Researcher: The target is 2-oxoglutarate ferredoxin oxidoreductase subunit delta from Eubacteriales: MAKFQVQFNSEKCKGCELCRAFCPKGIIVMSAQINNKGYAPASVSRQEECIGCQSCALVCPDGAIAIYQEEETP

The starting minibinder is: PKRPIADSSEEFEAKIHRFNARMVRERPELFDRWVEAVEEEEFRRFLRMVRREGGFSESVIRRIERVGERVFQ

Here is the predicted structure of the unmutated complex.
Amino acid sequence: MAKFQVQFNSEKCKGCELCRAFCPKGIIVMSAQINNKGYAPASVSRQEECIGCQSCALVCPDGAIAIYQEEETP
Amino acid sequence: PKRPIADSSEEFEAKIHRFNARMVRERPELFDRWVEAVEEEEFRRFLRMVRREGGFSESVIRRIERVGERVFQ
């Protein structure tokens, strides 16, 4: 069973919320803390629920999202 | 080990552009927000790819051009 890890570069994020609008699992939340640019960046609340659809990374205008597939033990 | 399946690499850029080109018709308000958020250089690469692909109507291409003129003048 493959697992996915979504990583946000909070310093690049401008808080547009496009990724949140496209996540089918609804696991993207906006941070309560402000980054160096003055925005509330996106993050993932439940990494284990990510299905690897990539929509958030595809729509992110800041290039702030990377998704990795972890190879699990059989 | 973990493997990237989505990142900001050039290989992934083509997928980004095709995805967002589809949004011109499907989610025009979100497409406009995407154009407002990207750098002008990326928008120019995007528009060049849309014109070269040939699968988009003139009305879609004109809309993309109009949004870019508004955003980047």

Modeller: All structures and binding effects here are computed predictions rather than laboratory measurements.

Researcher: Binder Asp7 only grazes target Ile65 and Ala66. Does D7G leave the target bound more firmly?

Modeller: Yes, more firmly in the prediction, so it enters the parent sequence. Gly7 grazes the same residues, so contacts don't explain the gain. Glycine may ease the backbone's turn out of the binder's strand.

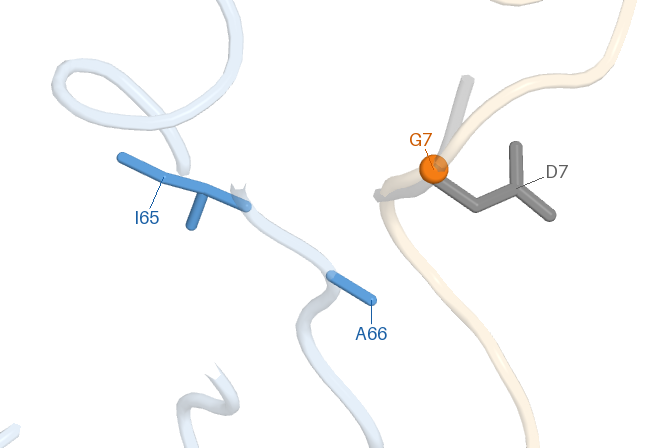
D7G beside target Ile65 and Ala66, with the old side chain gray, the new one orange and target residues blue. The close-ups each come from a single predicted structure, whose polar contacts are dashed; the description keeps to bonds found in a majority of the models.

Researcher: Binder Lys15, in the first helix, brushes target Leu58. Would K15R be preferred over the parent sequence?

Modeller: No, neither is predicted to bind better, and the parent stays. Arg15 hydrogen-bonds to target Gln54, and binder Arg3 gains a salt bridge with target Glu71. Such exposed polar contacts may barely repay the water they displace.

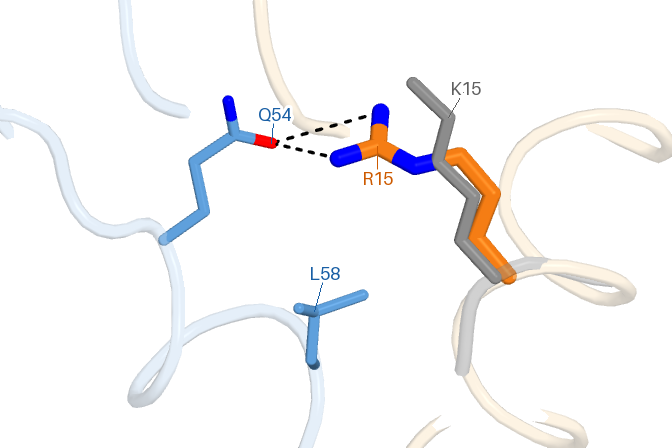
K15R with target Gln54 and Leu58.

Researcher: Binder Ala6 rests against target Gln54 and Ile67, pairing its backbone with the latter. Does A6D make a better binder?

Modeller: No, a far worse one by prediction, with no reliable bound arrangement. A carboxylate probably cannot sit comfortably in this close, partly hydrophobic spot.

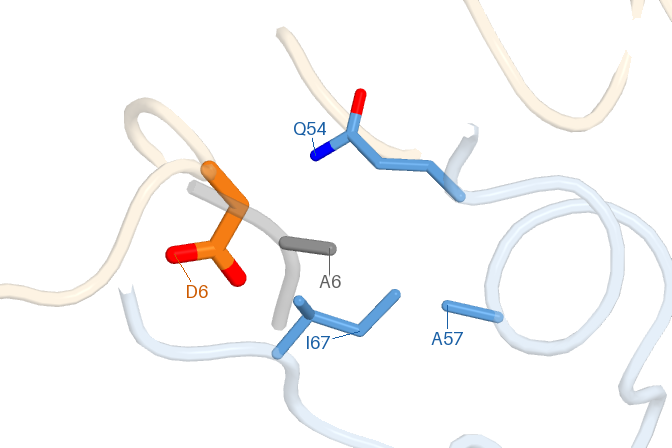
A6D with target Gln54, Ala57 and Ile67.

Researcher: Returning to binder Lys15 and its faint contact with target Leu58, how does K15E affect recognition?

Modeller: Predicted recognition suffers. Glu15 still brushes Leu58, but binder Ile5 loses its packing against target Gln54. Since arginine is tolerated, this position may prefer positive charge to negative, though the contacts don't show why.

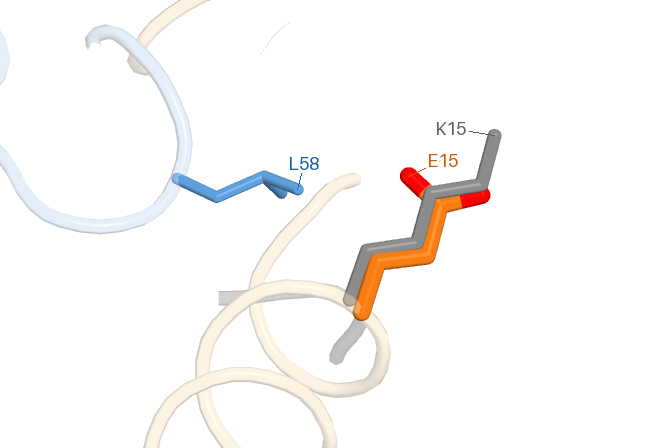
K15E with target Leu58.

Researcher: Binder Ile5 nestles against target Phe4, Gln54 and Ile67, and Asn20 hydrogen-bonds to target Leu58's backbone. Binder Arg27 skims target Phe22, while Leu30 meets Leu18, Ala21 and Phe22. What's the outcome of I5H, N20K, R27Q and L30F together?

Modeller: A large predicted reduction, and the complex becomes uncertain. Putting polar histidine into Ile5's hydrophobic site is a plausible cause, but no mutation is isolated.

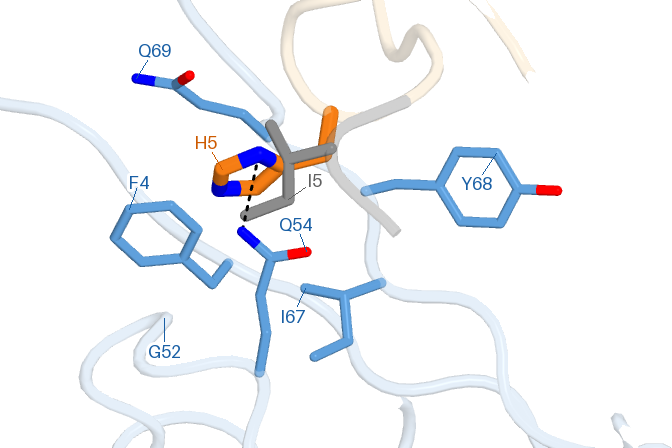
I5H with target Phe4, Gly52, Gln54, Ile67, Tyr68 and Gln69.

Researcher: Binder Phe12 lies on target Ala57 and Leu58, with Lys15 nearby. Binder Ala37 touches target Pro61, and Glu39 forms a salt bridge with target Lys14. Does combining F12I, K15E, A37G and E39L hurt or help?

Modeller: It hurts badly in the model, which finds no dependable docking. K15E is unfavorable alone, and smaller side chains at 12 and 37 may remove useful packing too.

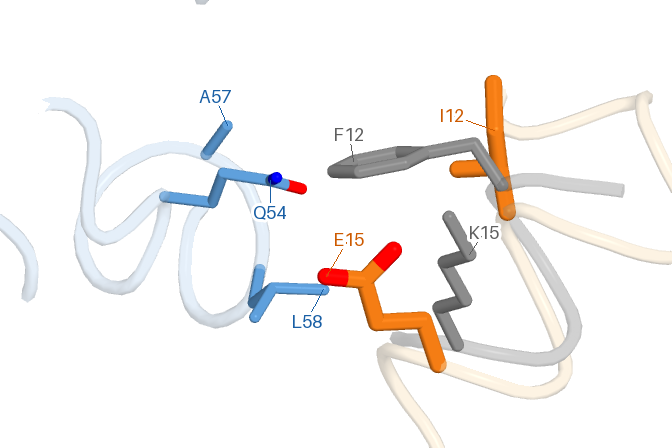
F12I and K15E overlaid on the parent's pose, with target Gln54, Ala57 and Leu58.

Researcher: Binder Pro4 sits against target Tyr68. Is the target held more firmly with P4Y?

Modeller: No, less firmly, as computed. Tyr4 reaches target Ala66 as well as Tyr68, and other contacts appear, but binder Phe12 leaves target Ala57 and Leu58, and Ile5 trades target Gln54 for Gln69. The larger ring seems to shift the binder's seating.

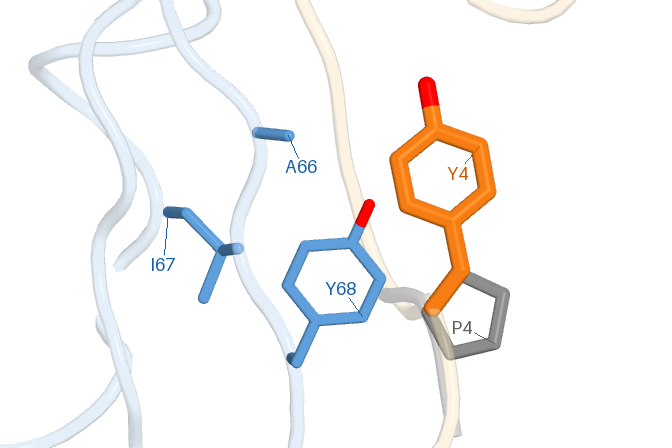
P4Y with target Ala66, Ile67 and Tyr68.

Researcher: Binder Asn20 hydrogen-bonds to the backbone of target Leu58. Would N20D be preferred?

Modeller: No, the parent is predicted to bind far better, and the candidate has no trustworthy placement. Aspartate lacks asparagine's hydrogen-bond donor and probably faces a backbone carbonyl with a negative charge.

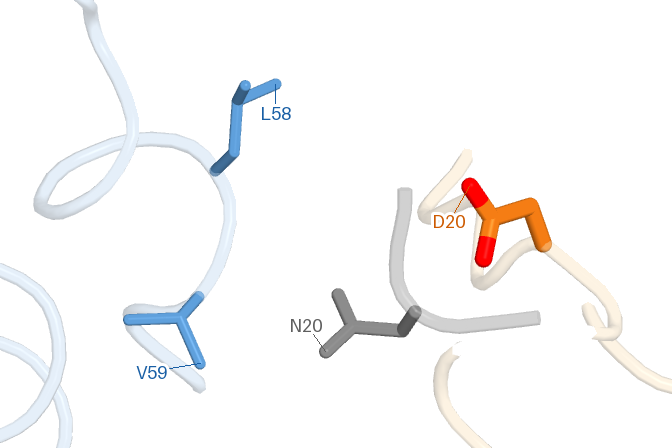
N20D overlaid on the parent's pose, with target Leu58 and Val59.

Researcher: Binder Ala37, in the second helix, contacts target Pro61. Does A37F make a better binder?

Modeller: Yes, the prediction says so, and it joins D7G in the parent sequence. Phe37 spans target Lys14, Cys16 and Pro61. Binder Arg33 gains packing against target Cys16, while Trp34 shifts from target Val59 toward Pro61. The ring likely covers loop surface that alanine leaves open.

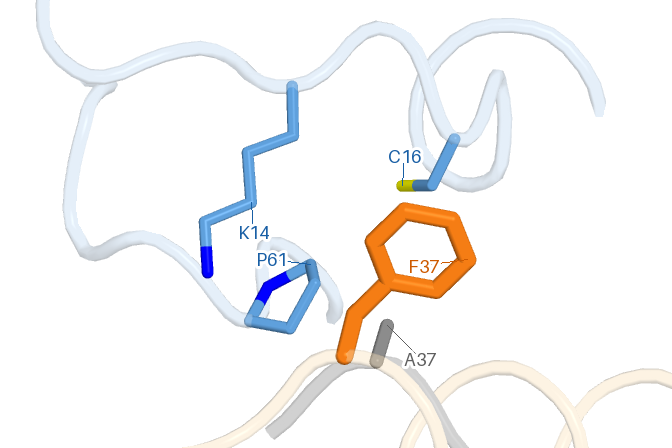
A37F with target Lys14, Cys16 and Pro61.

Researcher: Binder Trp34 now leans on target Leu18 and Pro61. What does W34I do to recognition?

Modeller: Modelled recognition suffers greatly. Ile34 reaches only target Val59. Binder Asn20 loses its hydrogen bond, and Arg33 loses both its hydrogen bond and its packing with target Cys16. The broad indole apparently supports the surrounding interface in a way isoleucine cannot.

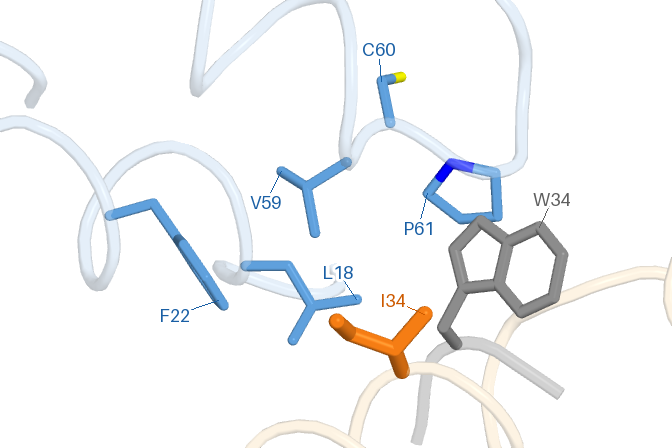
W34I with target Leu18, Phe22, Val59, Cys60 and Pro61.

Researcher: Binder Lys15 still just skims target Leu58. What's the outcome of K15R with Phe37 present?

Modeller: No meaningful predicted shift, so lysine stays. Arg15 again hydrogen-bonds to target Gln54, evidently adding little by itself.

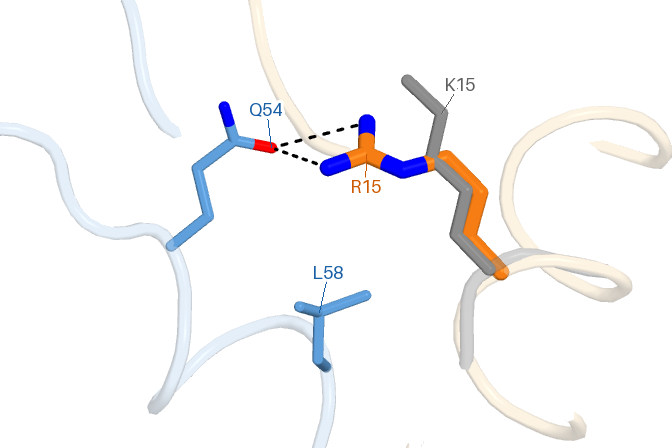
K15R with target Gln54 and Leu58.

Researcher: Binder Ile16 presses on target Leu58. Does I16Q hurt or help?

Modeller: Neither, by prediction, and the parent is unchanged. Gln16 keeps that packing and hydrogen-bonds to the backbone of target Ala57, Leu58 and Cys60. However, binder Asn20 loses its bond to Leu58, and Val38 leaves target Pro61. Gains and losses seem to cancel.

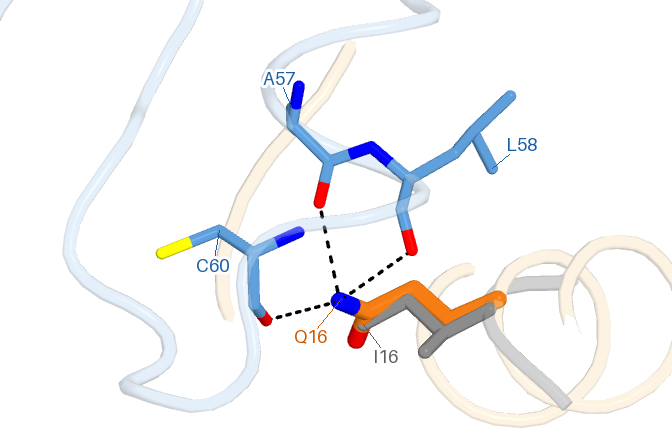
I16Q with target Ala57, Leu58 and Cys60.

Researcher: Binder Pro1 pairs its backbone with target Glu71, and Lys2 hydrogen-bonds to target Gln5 while resting on Tyr68. Binder Ser8 grazes target Lys12 and Gly63, and Arg27 grazes target Phe22. Do P1V, K2H, S8A and R27W together give a firmer hold?

Modeller: No, the predicted hold is much weaker. Val1 keeps the backbone bond, His2 retains Tyr68 but loses Gln5, Ala8 has no lasting contact, and Trp27 settles on Phe22. Losing the Gln5 bond may contribute, but these modest changes don't clearly explain so large a drop.

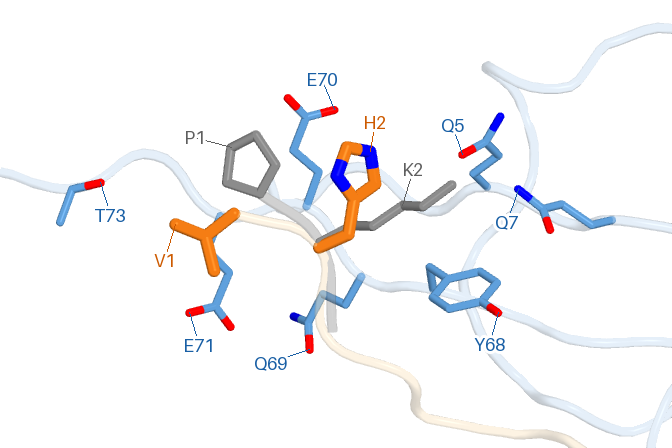
K2H and P1V with target Gln5, Gln7, Tyr68, Gln69, Glu70, Glu71 and Thr73.

Researcher: Binder Ile5 fits against target Phe4, Gln54 and Ile67, with backbone pairing to Ile67. Would I5F be preferred?

Modeller: No, the model strongly favors the parent. Phe5 keeps those contacts and adds target Gly52, Tyr68 and Gln69. Binder Lys2 gains packing against target Gln5, but Pro1 loses its bond to target Glu71. The ring may be too bulky, disturbing the strand pairing despite touching more surface.

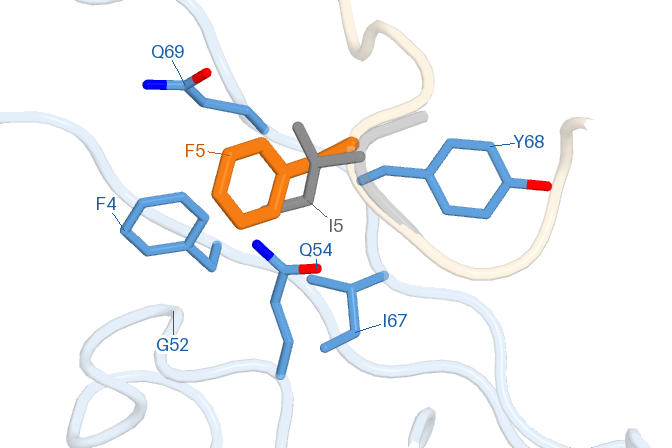
I5F with target Phe4, Gly52, Gln54, Ile67, Tyr68 and Gln69.

Researcher: Binder Phe19 covers target Phe22, Ser55, Leu58 and Val59. Binder Lys2, Asn20 and Glu39 make their polar contacts with target Gln5, Leu58 and Lys14, respectively. Do K2P, F19M, N20H and E39H together make a better binder?

Modeller: No, a worse one in the prediction. All those polar contacts vanish, as does binder Pro1's backbone bond. Pro2 lies against target Tyr68 and Glu70, Met19 misses target Phe22, and His20 merely brushes target Leu58 and Val59. The cost may be shared among them.

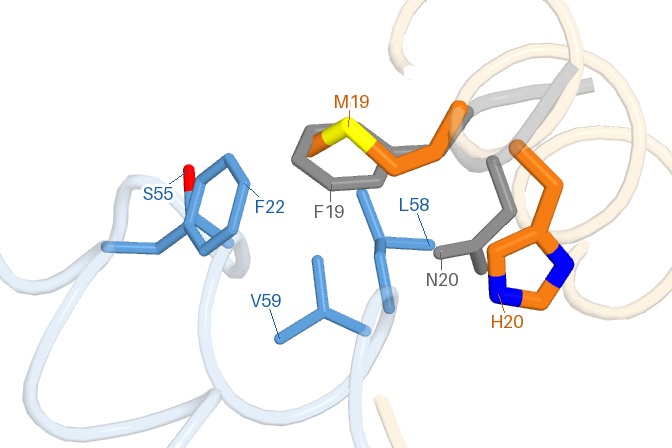
F19M and N20H with target Phe22, Ser55, Leu58 and Val59.

Researcher: Binder Ile5 and Phe19 occupy the same hydrophobic sites, Ser8 is marginal, and Leu30 meets target Leu18 and Phe22. How does combining I5D, S8Q, F19M and L30Y affect recognition?

Modeller: Predicted recognition suffers severely. Asp5 only skims target Gln54, Gln8 has no stable contact, and binder Pro1 and Lys2 let go. Met19 keeps only target Phe22 and Leu58, while Tyr30 adds target Ala21. A charge at position 5 plausibly peels the strand away, though it isn't tested alone.

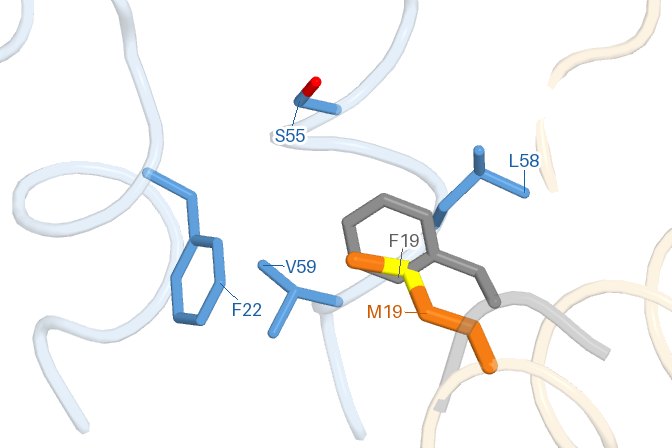
F19M with target Phe22, Ser55, Leu58 and Val59.

Researcher: Binder Glu39 forms that salt bridge with target Lys14. What's the outcome of E39R?

Modeller: No meaningful shift is predicted, so glutamate stays. Arg39 makes no persistent target contact, which suggests the bridge contributes little.

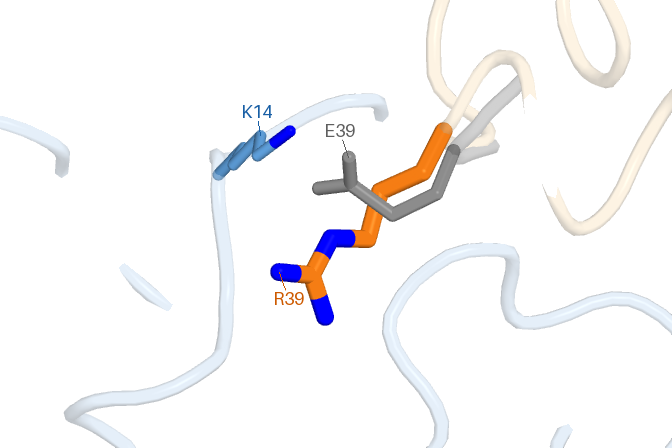
E39R with target Lys14.

Researcher: Binder Lys15 grazes target Leu58, and Ile16 rests on it. In the binder's third helix, Glu42 hardly reaches target Pro61, and Met49 has no regular target contact. Does combining K15R, I16Q, E42R and M49F hurt or help?

Modeller: It helps predicted binding, and all four are kept. Arg15 hydrogen-bonds to target Gln54, while Gln16 bonds to target Ala57's backbone and still rests on Leu58. Arg42 bonds to the backbone of target Cys60 and Pro61, and Phe49 stays off the target. Binder Trp34 gains a bond to target Val59's backbone as Asn20 loses its own.

K15R and I16Q are each neutral alone. Arg42 offering donors to loop carbonyls is therefore an appealing explanation, but Phe49 or the combination could be responsible.

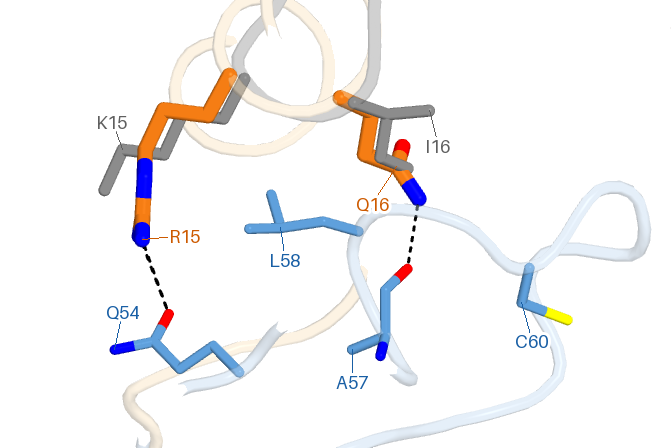
I16Q and K15R with target Gln54, Ala57, Leu58 and Cys60.

Researcher: Which design comes out best, and what does this target want?

Modeller: The best carries D7G, K15R, I16Q, A37F, E42R and M49F. It has a confidently modelled interface and is predicted to bind far better than the start: PKRPIAGSSEEFEARQHRFNARMVRERPELFDRWVEFVEEERFRRFLRFVRREGGFSESVIRRIERVGERVFQ

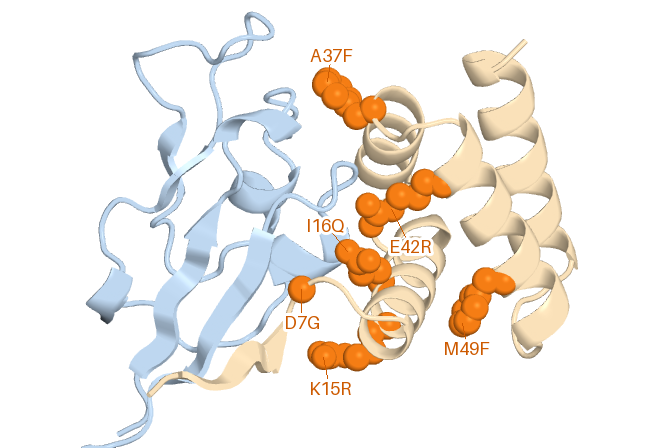
The final complex, with the target pale blue, the binder pale orange and side chains that differ from the start as orange spheres.

The predictions favor a binder strand paired along target Ile67 to Glu71, with proline at 4, isoleucine at 5, alanine at 6 and glycine at 7. On the binder's helices, they favor large aromatics at 34 and 37 around target Pro61. Binder Phe12, Phe19 and Leu30 cover the hydrophobic patch of target Leu18, Phe22, Leu58 and Val59, although none is tested alone.

Hydrogen-bond donors at binder positions 16 and 42 appear to suit the target's backbone from Ala57 to Pro61, with support only as part of a combination. Position 15 accepts lysine or arginine, and the salt bridge at 39 looks dispensable.

The predictions argue against acidic residues at binder positions 6, 15 and 20, bulky rings at 4 and 5, and shrinking Trp34. Extra contacts often bring no predicted gain when neighboring ones are lost.